A leucine stands out from one helix of the target, a hydrophobic side chain with charged neighbours on either side. The target is an HTH cro/C1-type domain-containing protein from Sinomicrobium, and the binder is a nanobody. All structures and binding effects here are predicted by computation, and none has been measured.

Target sequence: MDKNDFNRLLGSFVKARRLERKWSQSVLAARAGNNYQNISAIERGEVSPTLYWICEKLAPALETDPKEFISELFSYMAKERAGRK

Starting nanobody: DVQLVESGGGLVNPGGSLRLSCAASGRISSNKPTGWFRQAPGKEREFVVAIIGSYKFSDAVSLEGRFTISRDNAKNTVYLQINSLRPEDTAVYYCASEGDNGQNGGNPDELMDYWGQGTLVTVSS

Structure prediction before any mutation:
Amino acid sequence: MDKNDFNRLLGSFVKARRLERKWSQSVLAARAGNNYQNISAIERGEVSPTLYWICEKLAPALETDPKEFISELFSYMAKERAGRK
Amino acid sequence: DVQLVESGGGLVNPGGSLRLSCAASGRISSNKPTGWFRQAPGKEREFVVAIIGSYKFSDAVSLEGRFTISRDNAKNTVYLQINSLRPEDTAVYYCASEGDNGQNGGNPDELMDYWGQGTLVTVSS
């Protein structure tokens, strides 16, 4: 998996988790201490957030334990790689 | 533009099952939601379930796992499996997909740009 594929899958996972909660990008940004433009860029796969930010800001903003968030992200990525289209 | 065509609706007995299909005639990005909505007579259209990539999500636990979305990328088709049908599931079911307009909103039905014509599911009472 290259960097662009990783960012794309991370982005779609974040978008799914946000939409599941019916949150706007602005709501997620406020909860994570960020701005909605950066959330939008992450969701489009244009940027690579640091591991620190994912674990200490994003996962808590999504009301998820960081270890569970990373585990679920990797499960999602594994399913996407196995079903590659 | 994308055209969505639903099929598979019909009359079923309570407790039965149906599989609805949504065939797309255009590009649908895998990182954008595609999903199912329904509208019962005299009620507002409501979100049922959606999929982004392989991630599935629904608006309500109240659907009790009876509604399952899946995707066949080779056929450019999304499915809705409806099990244990009840009379209150009677509705027109719509397939919908988010377009390319970069949406900040969180409400699934506000994000959807492309809609099918709908397929009627009737569960006898």

Residues are numbered sequentially along each chain, not by an antibody scheme. Each variant makes one or more swaps in the working design, the best nanobody so far, and is compared with it.

## Variant 1

What do D59E and G106Y do together?

Prediction: Computed binding goes down sharply. Binder Asp59 forms a salt bridge with target Lys22, and binder Gly106 lies lightly against the target's Lys22–Ser24 loop. The variant has no reliable pose. Tyrosine may crowd that loop, but the two effects cannot be separated.

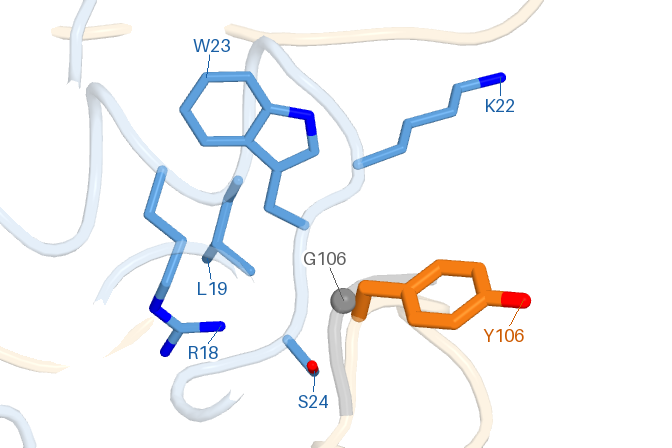
G106Y, with the old residue gray, the new one orange, and target Arg18, Leu19, Lys22, Trp23 and Ser24 blue. Here and below, any dashes link polar atoms that lie close in one sampled model; the text follows the consensus of the predictions, so the two can differ.

## Variant 2

How does I52Y fare with N104S?

Prediction: Predicted binding is greatly reduced. Binder Ile52 rests on target Ser12, Lys15 and Ala16, while binder Asn104 hydrogen-bonds to target Gln25 and Ser26. Tyrosine may be too bulky or serine too short, though the new contacts are too uncertain to tell.

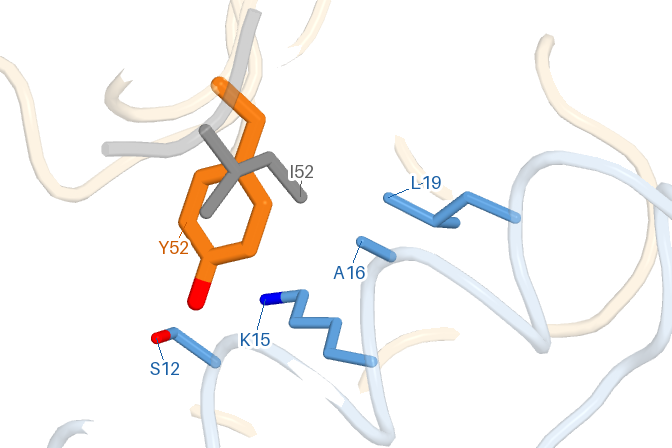
I52Y beside target Ser12, Lys15, Ala16 and Leu19.

## Variant 3

What about two aromatic swaps, D59Y and N104F?

Prediction: Computed binding goes down. No dependable pose emerges, but chemistry suggests a reason: tyrosine cannot keep the salt bridge to target Lys22, and phenylalanine cannot replace asparagine's side-chain hydrogen bonds.

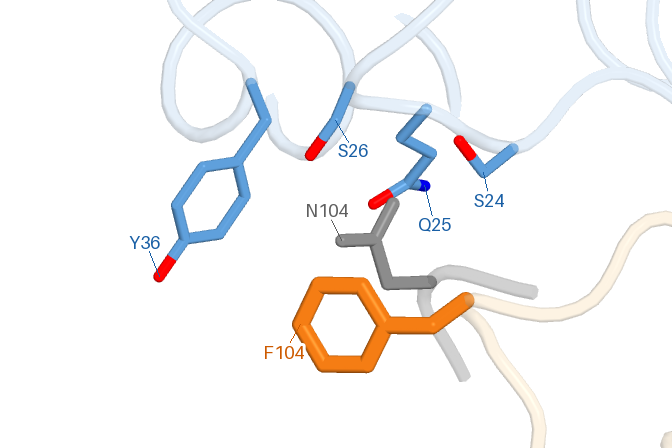
N104F with target Ser24, Gln25, Ser26 and Tyr36.

## Variant 4

What follows from P108L in CDR3?

Prediction: Predicted binding is greatly improved, and the swap enters the working design. The proline grazes target Lys22, whereas the leucine grazes target Leu19. Such faint contacts do not explain the gain, although removing proline's backbone constraint may let the loop settle better.

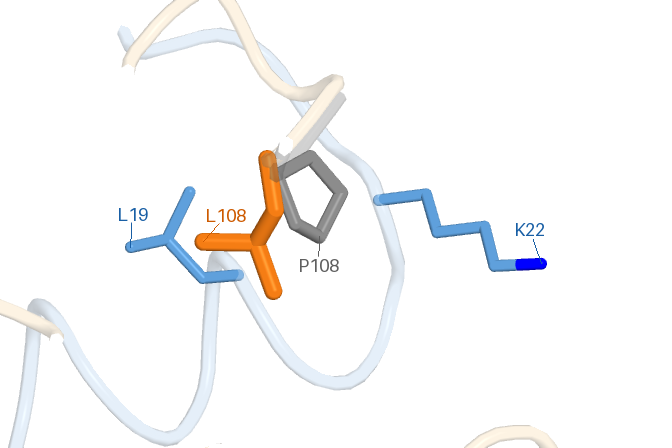
P108L near target Leu19 and Lys22.

## Variant 5

How does G53R in CDR2 affect the design?

Prediction: It reduces predicted binding. Glycine only brushes target Tyr76 and Glu80. Arginine lies against both and target Leu9, forming a salt bridge with Glu80, but nears the target's positive Arg8. Despite gains elsewhere, binder Tyr55 loses packing against target Glu20, and binder Asn104 loses contacts with target Gln25. Repulsion and these losses may outweigh the gains.

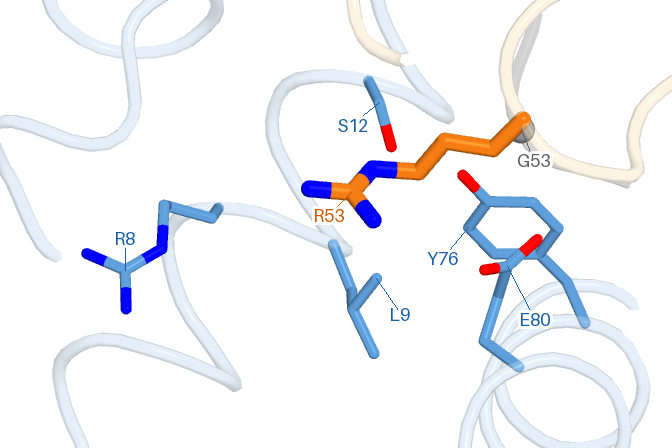
G53R among target Arg8, Leu9, Ser12, Tyr76 and Glu80.

## Variant 6

What happens with P33V and G105T?

Prediction: Computed binding goes up, and both swaps are kept. Position 33 still skims target Lys15 and Leu19, and position 105 keeps its backbone hydrogen bond to target Arg18. The benefit may be indirect, since binder Ser30 and Asn31 gain hydrogen bonds to target Arg8 and Lys15, respectively. Neither swap can be credited alone.

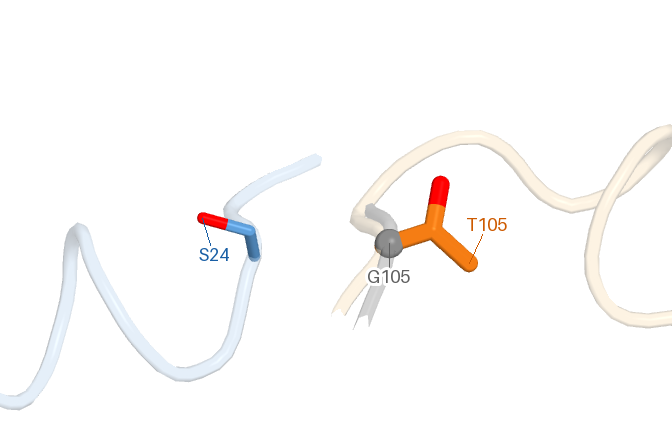
G105T next to target Ser24.

## Variant 7

What does S30R do in CDR1?

Prediction: Predicted binding is essentially unchanged, so Ser30 stays. A hydrogen bond to target Arg8 gives way to a salt bridge with target Glu80, while binder Lys32 approaches the like-charged target Lys15. These effects may cancel.

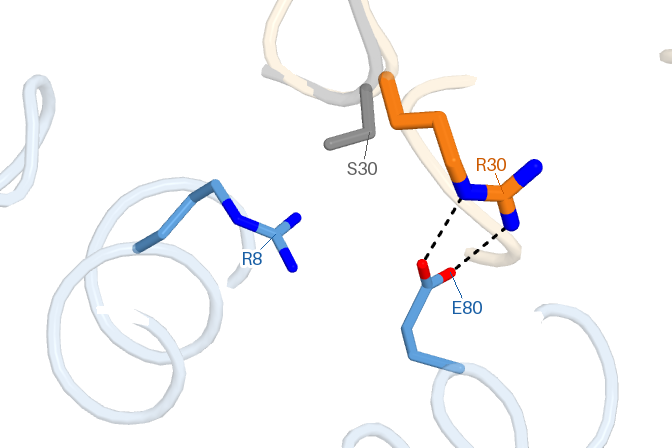
S30R with target Arg8 and Glu80.

## Variant 8

How does the design respond to F57I?

Prediction: Computed binding holds about level, and the swap is set aside. Isoleucine retains the ring's contacts with target Leu19 and Glu20 and adds Ala16, suggesting that an aliphatic side chain serves as well here.

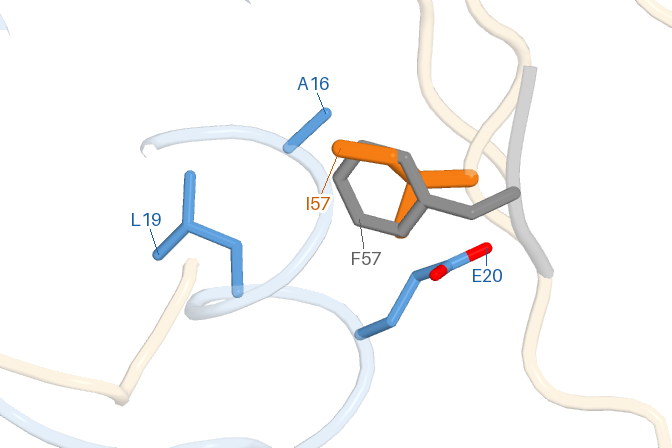
F57I against target Ala16, Leu19 and Glu20.

## Variant 9

What does G53R do with binder Val33 and Thr105 now present?

Prediction: It leaves predicted binding about the same and is not kept. Unlike glycine, arginine sits closely against target Leu9, Ser12, Tyr76 and Glu80. However, it forms no salt bridge and nears target Arg84, and binder Ser30 loses its hydrogen bond, which may offset the packing.

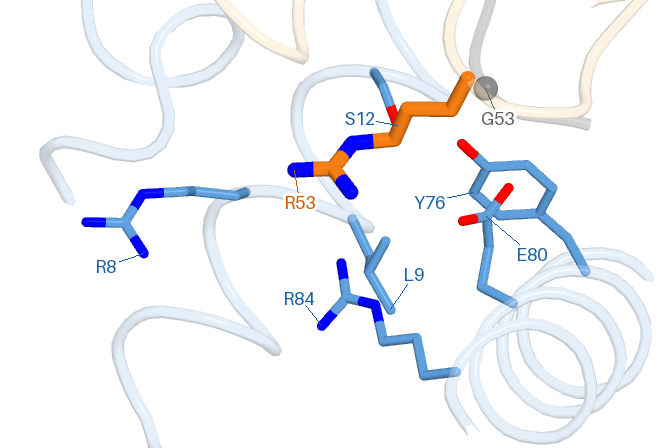
G53R amid target Arg8, Leu9, Ser12, Tyr76, Glu80 and Arg84.

## Variant 10

What comes of combining N31H, Y55I and T105S?

Prediction: Predicted binding is reduced. Positions 31 and 105 keep their backbone hydrogen bonds. Binder Ile55 still meets target Phe13, Ala16 and Tyr76, but lacks tyrosine's contact with Arg17 and hydrogen bond to Glu20. That loss is a plausible cause, though it is not isolated.

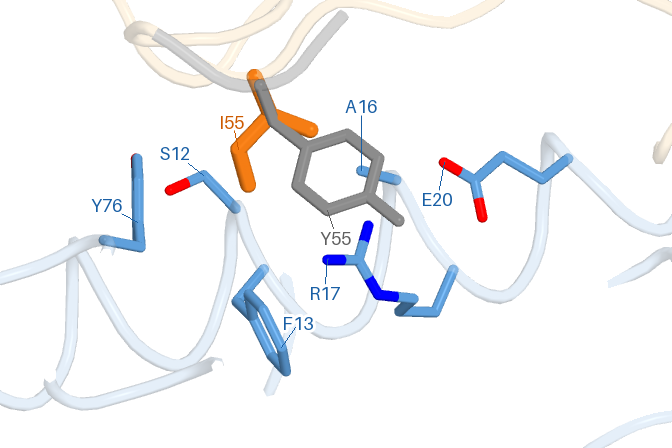
Y55I with target Phe13, Ala16, Arg17, Glu20 and Tyr76.

## Variant 11

What is the effect of G106L?

Prediction: Computed binding goes down steeply. Of glycine's light contacts, leucine keeps only target Lys22 and Ser24. Binder Asn104 and Thr105 each lose a hydrogen bond, to target Ser26 and Arg18 respectively, so bulk here probably displaces the loop.

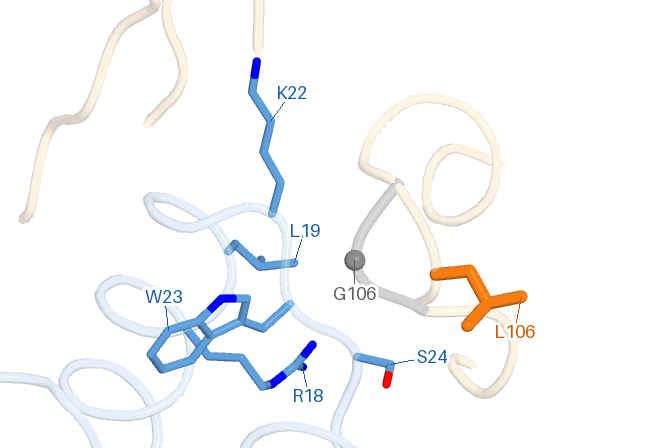
G106L beside target Arg18, Leu19, Lys22, Trp23 and Ser24.

## Variant 12

How does N104I compare?

Prediction: This swap reduces predicted binding. Like asparagine, isoleucine rests against target Gln25 and Tyr36, and its backbone bonds to Gln25. The hydrogen bonds to target Ser26 vanish, however, suggesting that the amide matters beyond its size.

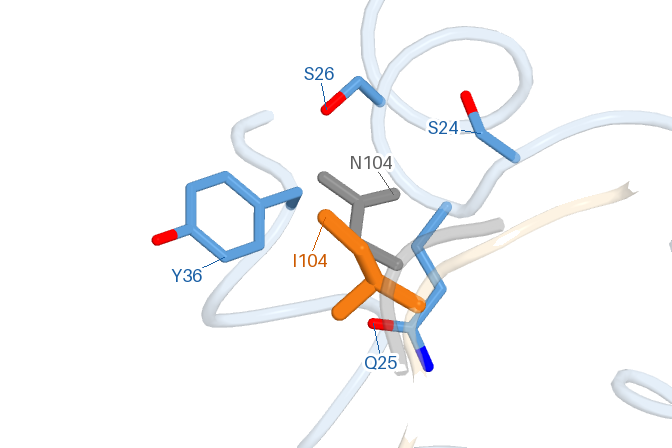
N104I near target Ser24, Gln25, Ser26 and Tyr36.

## Variant 13

What if N104D is paired with D113A?

Prediction: Computed binding goes down. Binder Asp104 trades asparagine's hydrogen bonds for a salt bridge with target Arg18, but nears the target's negative Glu43, and binder Thr105 loses its bond to Arg18. Position 113 has no lasting target contact before or after, so N104D seems the likelier cause.

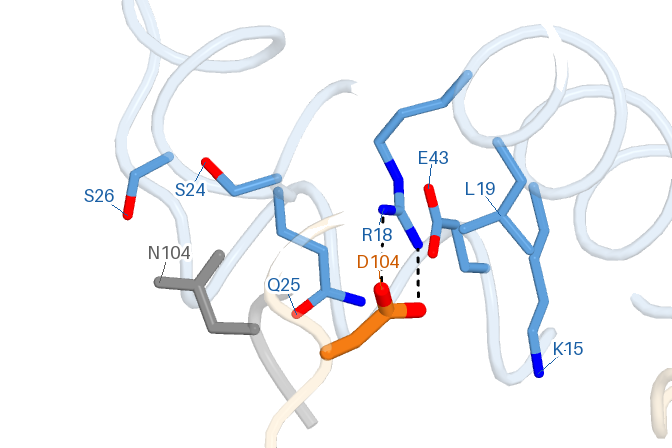
N104D among target Arg18, Gln25, Ser26 and Glu43.

## Variant 14

What do G53R, F57I and L108M do in combination?

Prediction: Predicted binding is improved, and all three join the working design. Binder Arg53 replaces glycine's faint contacts with packing against target Leu9 and Ser12 and a salt bridge to Glu80. Binder Ile57 adds target Ala16, and methionine, like leucine, covers target Leu19. Binder Ser30 loses its hydrogen bond, but neighbouring Asn31 gains bonds to the backbone of target Arg8 and Glu43. Neither G53R nor F57I helps alone, so the gain may come from methionine or from the combination.

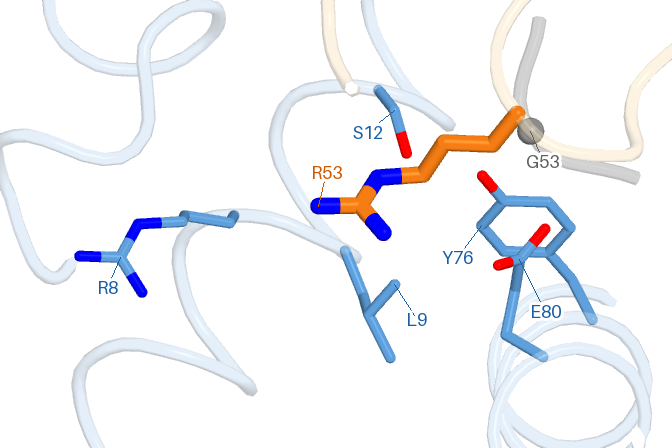
G53R with target Arg8, Leu9, Ser12, Tyr76 and Glu80.

## Variant 15

Where does N31D leave the design?

Prediction: Computed binding barely moves, and Asn31 stays. Aspartate gives up hydrogen bonds to target Arg8, Lys15 and Glu43, merely brushing the first two. The contacts do not explain why this costs so little.

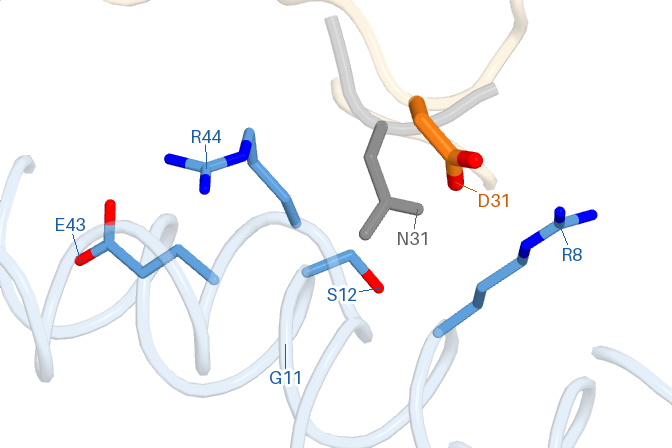
N31D near target Arg8, Gly11, Ser12, Glu43 and Arg44.

## Variant 16

What results from Q103Y in CDR3?

Prediction: Predicted binding is effectively unchanged, and the swap is dropped. Both side chains scarcely reach target Gln25, so the ring probably has little to engage.

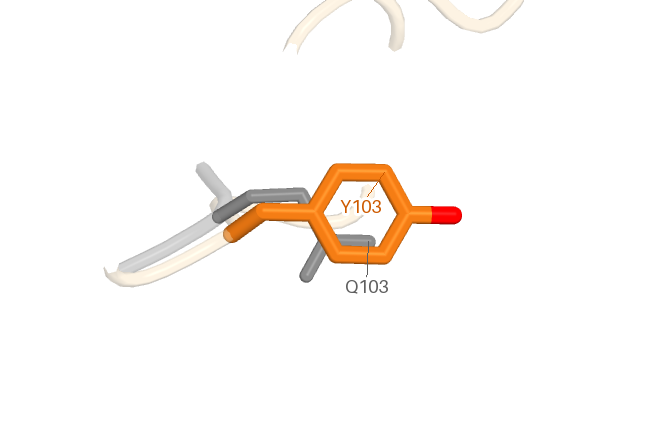
Q103Y, with no target residue close enough to draw.

## Variant 17

How do I52L, I57P and L111I fare together?

Prediction: Computed binding goes far down. The original residues cover the target helix from Ser12 to Glu20, but the variant adopts a different pose. Binder Leu52 meets target Arg31, binder Ile111 meets target Val27, and the proline has no stable partner. Altered branching or proline's rigidity could each spoil the fit.

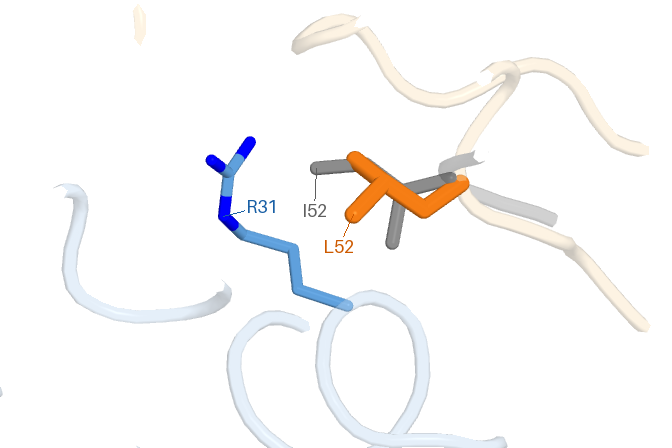
I52L near target Arg31, with the old binder overlaid on the new pose.

## What this target wants

The best design carries P33V, G53R, F57I, G105T and P108M, and its predicted binding is greatly improved over the start, with a confidently modelled interface.

Final nanobody: DVQLVESGGGLVNPGGSLRLSCAASGRISSNKVTGWFRQAPGKEREFVVAIIRSYKISDAVSLEGRFTISRDNAKNTVYLQINSLRPEDTAVYYCASEGDNGQNTGNMDELMDYWGQGTLVTVSS

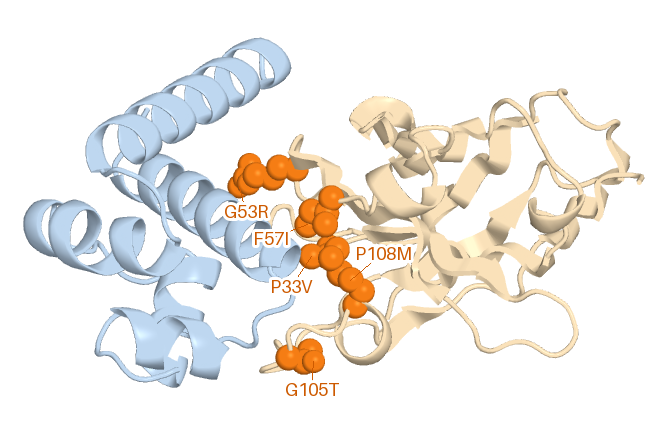
The final complex, with the target pale blue, the binder pale orange and side chains that differ from the start as orange spheres.

The predictions favor hydrophobic cover for the target helix: binder Ile52 and Ile57 around target Ala16, and binder Met108 and Leu111 on target Leu19. Phenylalanine also serves at binder position 57, and leucine serves far better than proline at 108.

Polar contacts surround this patch. Binder Tyr55 bonds to target Glu20, binder Ser54 to target Glu80, and binder Glu98 to target Lys15. Binder Asn104 engages target Gln25 and Ser26, while the backbone of binder Thr105 holds target Arg18. Arginine at 53 can pair with target Glu80, but is favored only alongside other swaps. Binder positions 30, 31 and 103 tolerate the single swaps tried.

The predictions argue against bulk at binder Gly106, replacing the amide of Asn104 and, less certainly, shortening Tyr55 or reshaping positions 52, 57 and 111 together. A new salt bridge is no assurance of better computed binding, particularly when a like charge lies nearby.